# Designing a minibinder for an RNA polymerase alpha subunit domain

The chemical problem at this site is to cover exposed leucines and a tyrosine while satisfying the charged side chains and loop backbone beside them. The target is an RNA polymerase alpha subunit C-terminal domain-containing protein from Cytophagales, and the binder is a helical protein of 67 residues.

Target sequence: MKKLPPGDPLILYIPVDELPIIEELSAFMRQMEFKNLKEMLEFSAPDLLKTKGFGYRCLQSLLSLLDDHGCIELLRERDNF

Starting binder: SREEIAEAIREFFYRNRHLPEEEADEAIERKFPSRARLEQVQFRIGRNLPDEEFEEFVDEFIENLLQ

Predicted starting complex, target first:
Amino acid sequence: MKKLPPGDPLILYIPVDELPIIEELSAFMRQMEFKNLKEMLEFSAPDLLKTKGFGYRCLQSLLSLLDDHGCIELLRERDNF
Amino acid sequence: SREEIAEAIREFFYRNRHLPEEEADEAIERKFPSRARLEQVQFRIGRNLPDEEFEEFVDEFIENLLQ
Repeated sequence: MKKLPPGDPLILYIPVDELPIIEELSAFMRQMEFKNLKEMLEFSAPDLLKTKGFGYRCLQSLLSLLDDHGCIELLRERDNF
Repeated sequence: SREEIAEAIREFFYRNRHLPEEEADEAIERKFPSRARLEQVQFRIGRNLPDEEFEEFVDEFIENLLQ
């Protein structure tokens, strides 16, 4: 029973102001009232790209951050499972 | 020149938009070897957008690369 899943990666709970991301992405997260990455990642990449204020630069910053922490797969590339 | 580079990158993305993912991933790895994983994921996301959004995605990629 020692293989209970660990909790989410800590990066998901870091407040917006402390994330090492570009200001455009920080502003987007504040505009959407996302407290952290966990809330934003409830949405797929296509969903985010359809939202005003989120474009290629934001996507690049988000992917870079997730890749640096070994969890790039947490951003869903498609709308459906 | 920068314009020639931009045109080459645009042609590259349009040429690879509809290829099987494995072929597109290999093309991206050859073109952007130092950042292949990130560029592969970004392109997979972008290529599945509707046509108008794909064109905008490519434009923004080029602008970011050449700024």

All structures and effects on binding here are computed estimates, not measurements.

At the start, the binder's third helix lies across target A45, L59 and L63, with binder R37 and R44 forming salt bridges to target D67 and E77. Its fourth helix meets target Y56. Each variant carries substitutions in the binder and is compared with the parent, the best design so far.

## 1. N48E

Binder N48, in the third helix, only grazes target R78. The substitution is predicted to enhance affinity, and the variant becomes the parent.

E48 has no persistent partner. Binder R37 gains contact with target I72, while some contacts with target D67 and Y56 disappear. General attraction toward R78 is conceivable, but the contacts do not explain the gain.

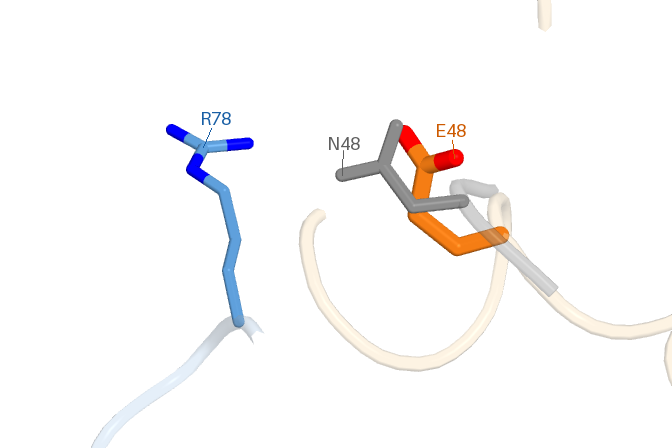
N48E near target R78, with the old side chain in gray, the new one in orange and target residues in blue. These views use one predicted model apiece and draw its polar contacts as dashes; a bond that most other predictions lack is treated as absent in the text.

## 2. V41K

Binder V41, in the third helix, rests against target L63, I72 and E77. Lysine is expected to weaken binding, so valine stays.

K41 keeps those contacts, reaches target L75, hydrogen-bonds to the backbone of I72 and L75, and forms a salt bridge with E77. Binder E21, however, now lies near the like-charged E77. That repulsion and the cost of taking lysine out of water may offset the new bonds in this parent, though the contacts give no clear answer.

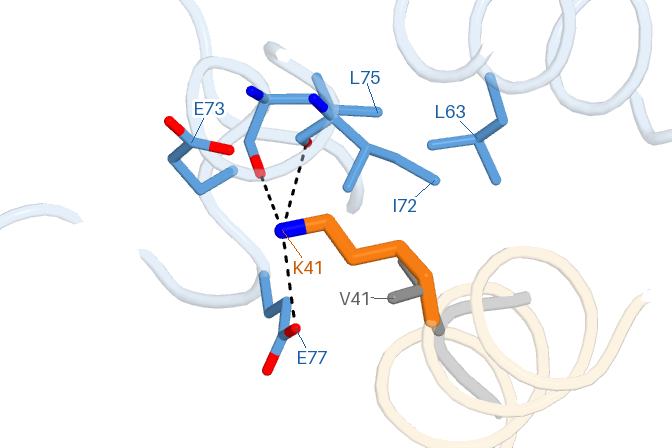
V41K with target L63, I72, L75 and E77.

## 3. I45V

Binder I45, also in the third helix, sits against target A45, L59 and E77. With valine here, the target is predicted to be held more weakly, and the parent is kept.

V45 picks up target P46 and L49 but loses L59, and binder R37 and V41 leave target I72. Valine is one carbon shorter and probably fills this hydrophobic spot less well.

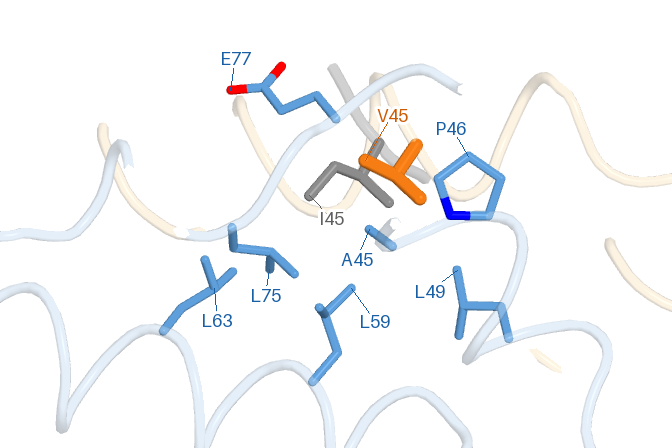
I45V with target A45, P46, L49, L59 and E77.

## 4. G46Y and F61W

Binder G46, in the third helix, has no lasting contact, and F61, in the fourth, brushes target Y56. When both substitutions enter the parent, modelled binding improves, and both are carried forward.

Y46 lies against target L49, Y56 and L59 and hydrogen-bonds to the Y56 backbone. W61 remains marginal, while binder R37 and V41 lose target I72, and binder N64 loses its bond to target Q60. Covering hydrophobic surface that glycine left open is a plausible benefit, but this variant cannot divide the credit between the substitutions.

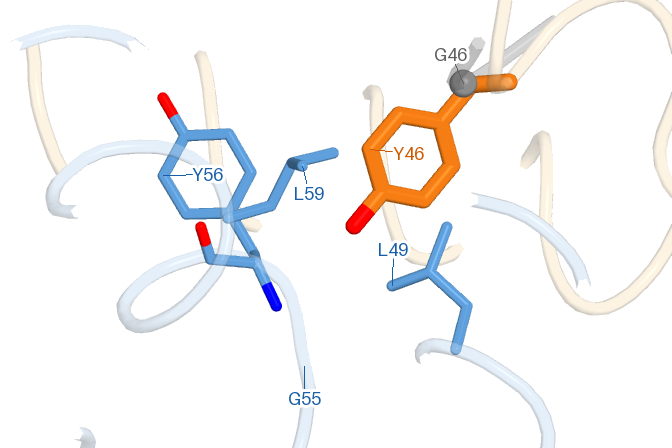
G46Y with target L49, G55, Y56 and L59.

## 5. L38Y

Binder L38, early in the third helix, contacts target L63, S64 and D67. As a result of the change to tyrosine, predicted affinity decreases, so leucine remains.

Y38 keeps L63 and S64 but exchanges D67 for target Q60. Although binder V41 and Q42 gain contacts, the rigid ring may fit this stretch of target helix less well than leucine.

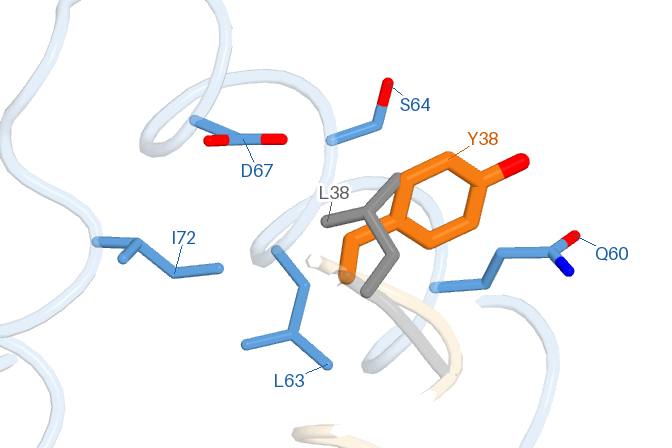
L38Y with target Q60, L63, S64 and D67.

## 6. I45Q

Binder I45 still lies on target A45, L59 and E77. The prediction for glutamine is a large reduction in affinity, and it is not adopted.

Q45 touches target A45, L49 and L59 and hydrogen-bonds to the E77 backbone. Binder R37 loses its salt bridge to target D67. The new bond probably cannot repay the cost of placing an amide among nonpolar side chains.

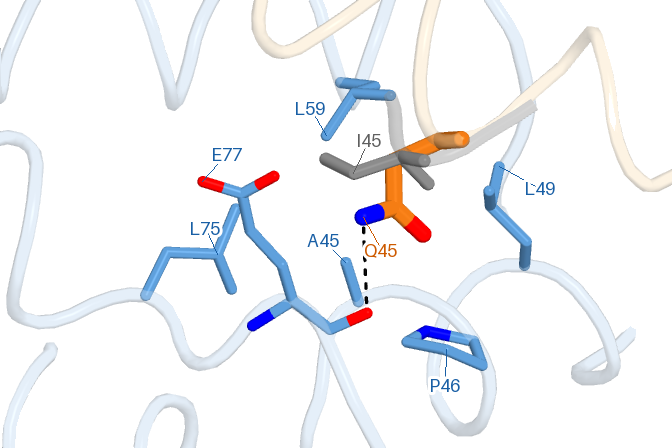
I45Q with target A45, L49, L59 and E77.

## 7. V41L and I45M

Binder V41 touches target L63 and E77, and I45, a helical turn away, touches A45, L59 and E77. The pair is expected to weaken binding greatly, and neither substitution is kept.

L41 trades L63 for target I72, while M45 extends to target L63 and L75. Both remain hydrophobic, so shape or methionine's flexibility may be the problem. Neither can be blamed individually.

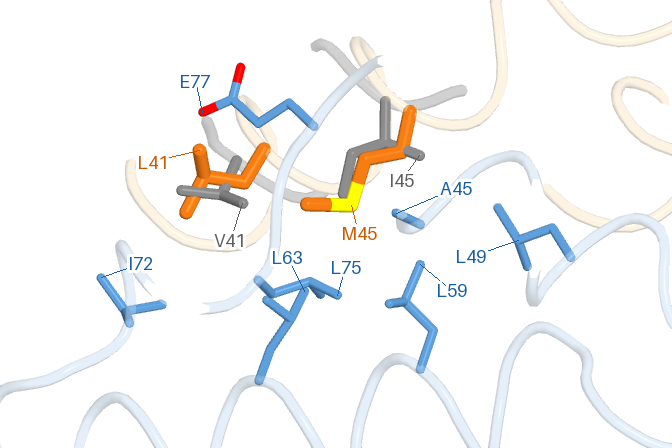
V41L and I45M with target A45, L59, L63, I72, L75 and E77.

## 8. E60A

Binder E60, in the fourth helix, leans on target Y56. Should alanine replace it, the target is predicted to be held about as tightly. The parent is unchanged.

A60 still contacts Y56, which suggests that the part of the residue nearest the backbone does the work and the carboxylate adds little.

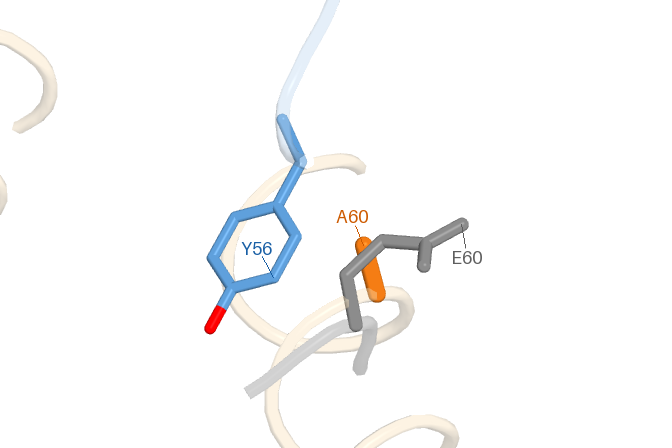
E60A with target Y56.

## 9. R44Y

Binder R44, in the third helix, forms a salt bridge with target E77. When tyrosine is introduced, computed binding declines sharply, so arginine stays.

Y44 makes only glancing contact with E77. A neutral ring cannot balance the carboxylate, and the lost charge pair is the likely cause.

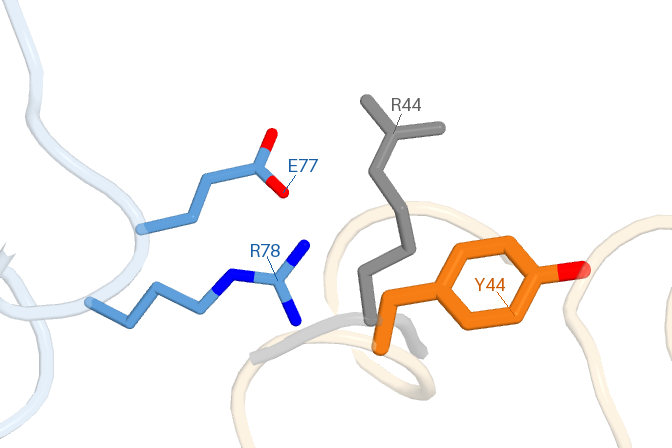
R44Y with target E77 and R78.

## 10. Y46N

Binder Y46 covers target L49, Y56 and L59 and bonds to the Y56 backbone. With asparagine, predicted affinity falls steeply, and tyrosine is retained.

N46 scarcely reaches the leucines and loses Y56. Binder Q42 gains contact with target L59 and the Y56 backbone, apparently without compensating. Because W61 is unchanged, this variant shows that the modelled interface depends on position 46 itself, probably through the ring's broad nonpolar surface.

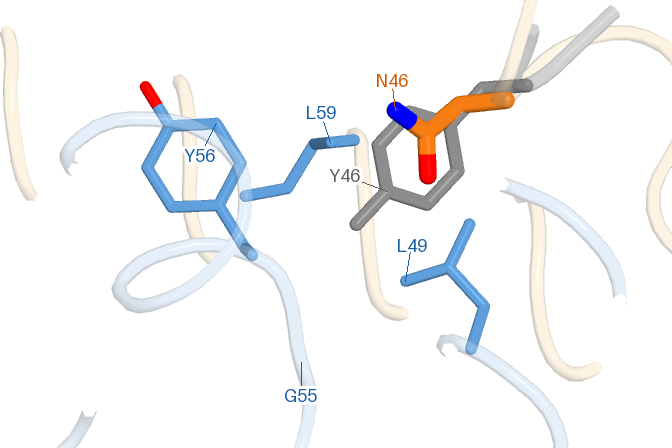
Y46N with target L49, Y56 and L59.

## 11. F57M

Binder F57, in the fourth helix, lies against target Y56. Methionine is predicted to be strongly affinity-reducing and is set aside.

M57 still touches Y56, and binder E60 gains a hydrogen bond to that residue's backbone, so lost contacts do not explain the result. A flexible chain may support the tyrosine, or the binder's own fold, less well than a ring.

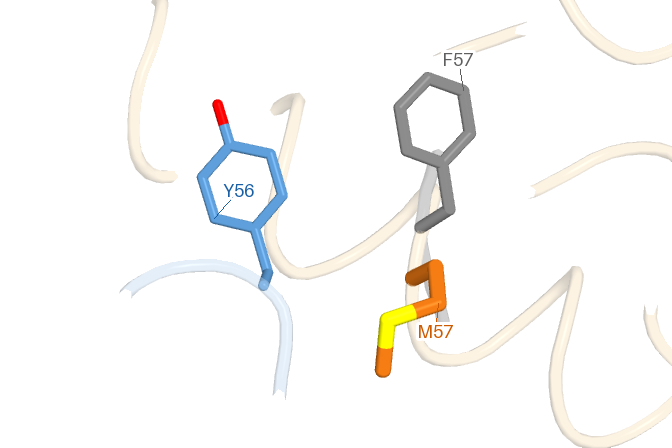
F57M with target Y56.

## 12. Y46A and W61F

Binder Y46 spans target L49, Y56 and L59, while W61 only skims Y56. Together these substitutions are expected to weaken binding severely, and the parent stands.

The variant has no reliably predicted placement on the target, so its contacts cannot be read. Losing the tyrosine is a likely contributor, given Y46N. Yet earlier parents have a defined pose with G46 and F61, so ring loss alone is an incomplete explanation.

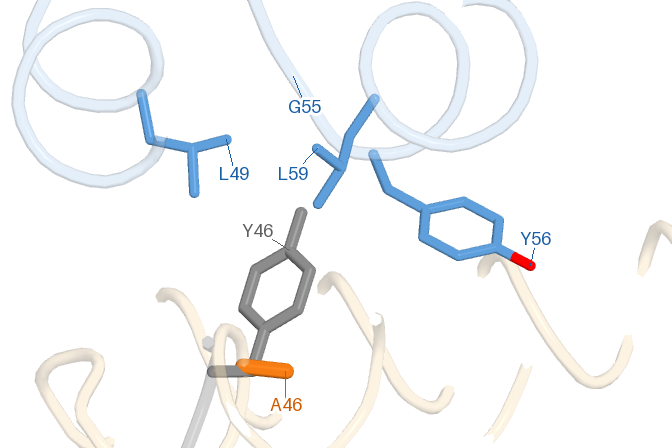
Y46A with target L49, Y56 and L59.

## 13. F57V

Binder F57 is again the parent's residue against target Y56. With valine in its place, the predicted hold on the target is much weaker, so phenylalanine stays.

V57 hardly reaches Y56. Since methionine maintains contact and also fares poorly, the position seems to need aromatic shape as well as reach.

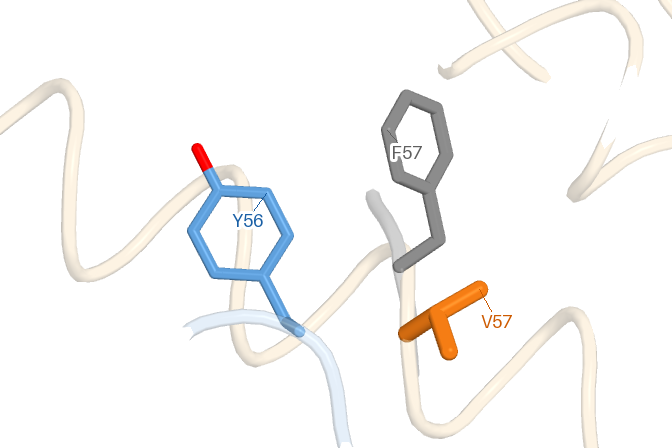
F57V with target Y56.

## 14. V41K

The parent now carries Y46 and W61, and its V41 touches target L63 and E77 but no longer I72. When lysine is introduced here, predicted binding improves, and this variant becomes the parent.

K41 makes the same contacts as in variant 2: it lies along target L63, I72, L75 and E77, bonds to the I72 and L75 backbone, and pairs with the E77 carboxylate. Binder E21 again approaches E77. Binder Q42 gains a hydrogen bond to target Q60, while Y46 loses its backbone bond.

Lysine may offer more now that valine has left I72, or the altered parent may seat it better. The reason is uncertain, but the same substitution has opposite predicted effects in different backgrounds.

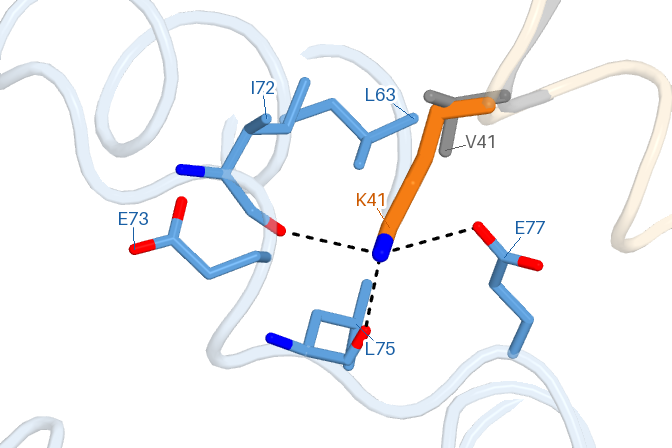
V41K in the later parent, with target L63, I72, L75 and E77.

## 15. Y46D and L49Y

Binder Y46 rests on target L49, Y56 and L59, and binder L49, in a loop, lightly touches target P46 and L49. As a result of the paired changes, expected affinity drops heavily, and both are discarded.

No dependable binding pose emerges. Replacing the ring with a charge beside leucines is probably costly, consistent with the other replacements of Y46. The effect of L49Y cannot be separated.

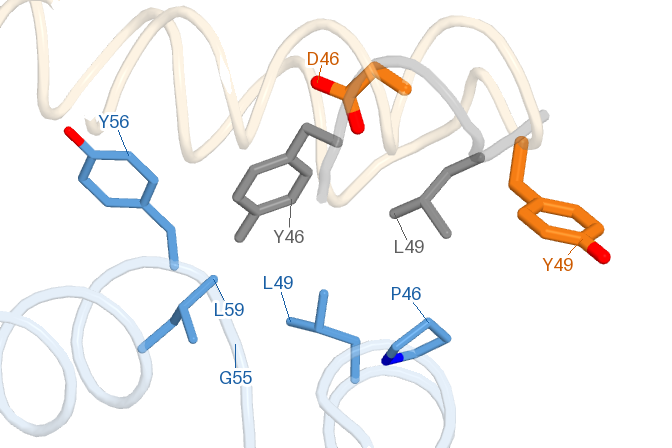
Y46D and L49Y superimposed on the parent's pose, with target P46, L49, Y56 and L59.

## 16. E21N and R35I

Binder E21, in the second helix, forms a salt bridge with target R78 while lying near target E77. Binder R35, in a loop, hydrogen-bonds to target S64. The pair is predicted to reduce affinity greatly, and the parent is kept.

Neither new residue maintains contact with the target. Binder K41 also loses its bond to the target's I72 backbone, and binder Q42 its bond to target Q60. These losses probably outweigh any relief of repulsion near E77, though each substitution's share is unknown.

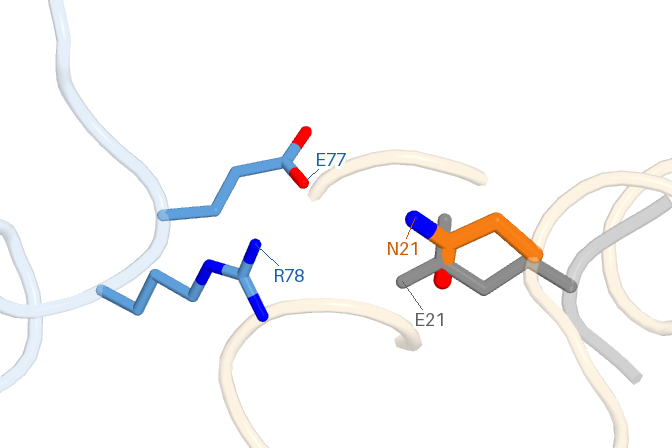
E21N with target E77 and R78.

## The resulting design

The best design is variant 14, carrying V41K, G46Y, N48E and F61W. It is predicted to bind far better than the start, with a confidently modelled interface.

Final binder: SREEIAEAIREFFYRNRHLPEEEADEAIERKFPSRARLEQKQFRIYRELPDEEFEEFVDEWIENLLQ

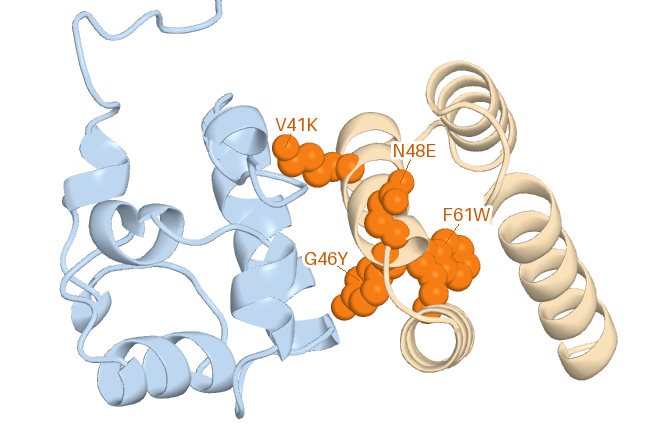
The final complex, with the target in pale blue, the binder in pale orange and side chains that differ from the start as orange spheres.

## What this target wants

The predictions favor a closely fitted hydrophobic center: isoleucine at binder position 45 against target A45 and L59, tyrosine at 46 across target L49, Y56 and L59, phenylalanine at 57 against target Y56, and leucine at 38 on target L63.

Around it, they favor complementary charge. Binder R44 pairs with target E77, and K41 adds to that pairing and bonds to nearby backbone, though its predicted benefit appears only with Y46 and W61 present. Binder R37 pairs with target D67 but is untested, and E21 and R35 are supported only jointly. Binder position 60 tolerates alanine, while E48 helps for unclear reasons and W61 has no independent support.

The predictions argue against small or polar residues at binder positions 45 and 46, nonaromatic replacements at 57, and tyrosine at 38 or 44. Additional contacts alone are a poor guide, and a substitution set aside in one parent can merit another test once the interface changes.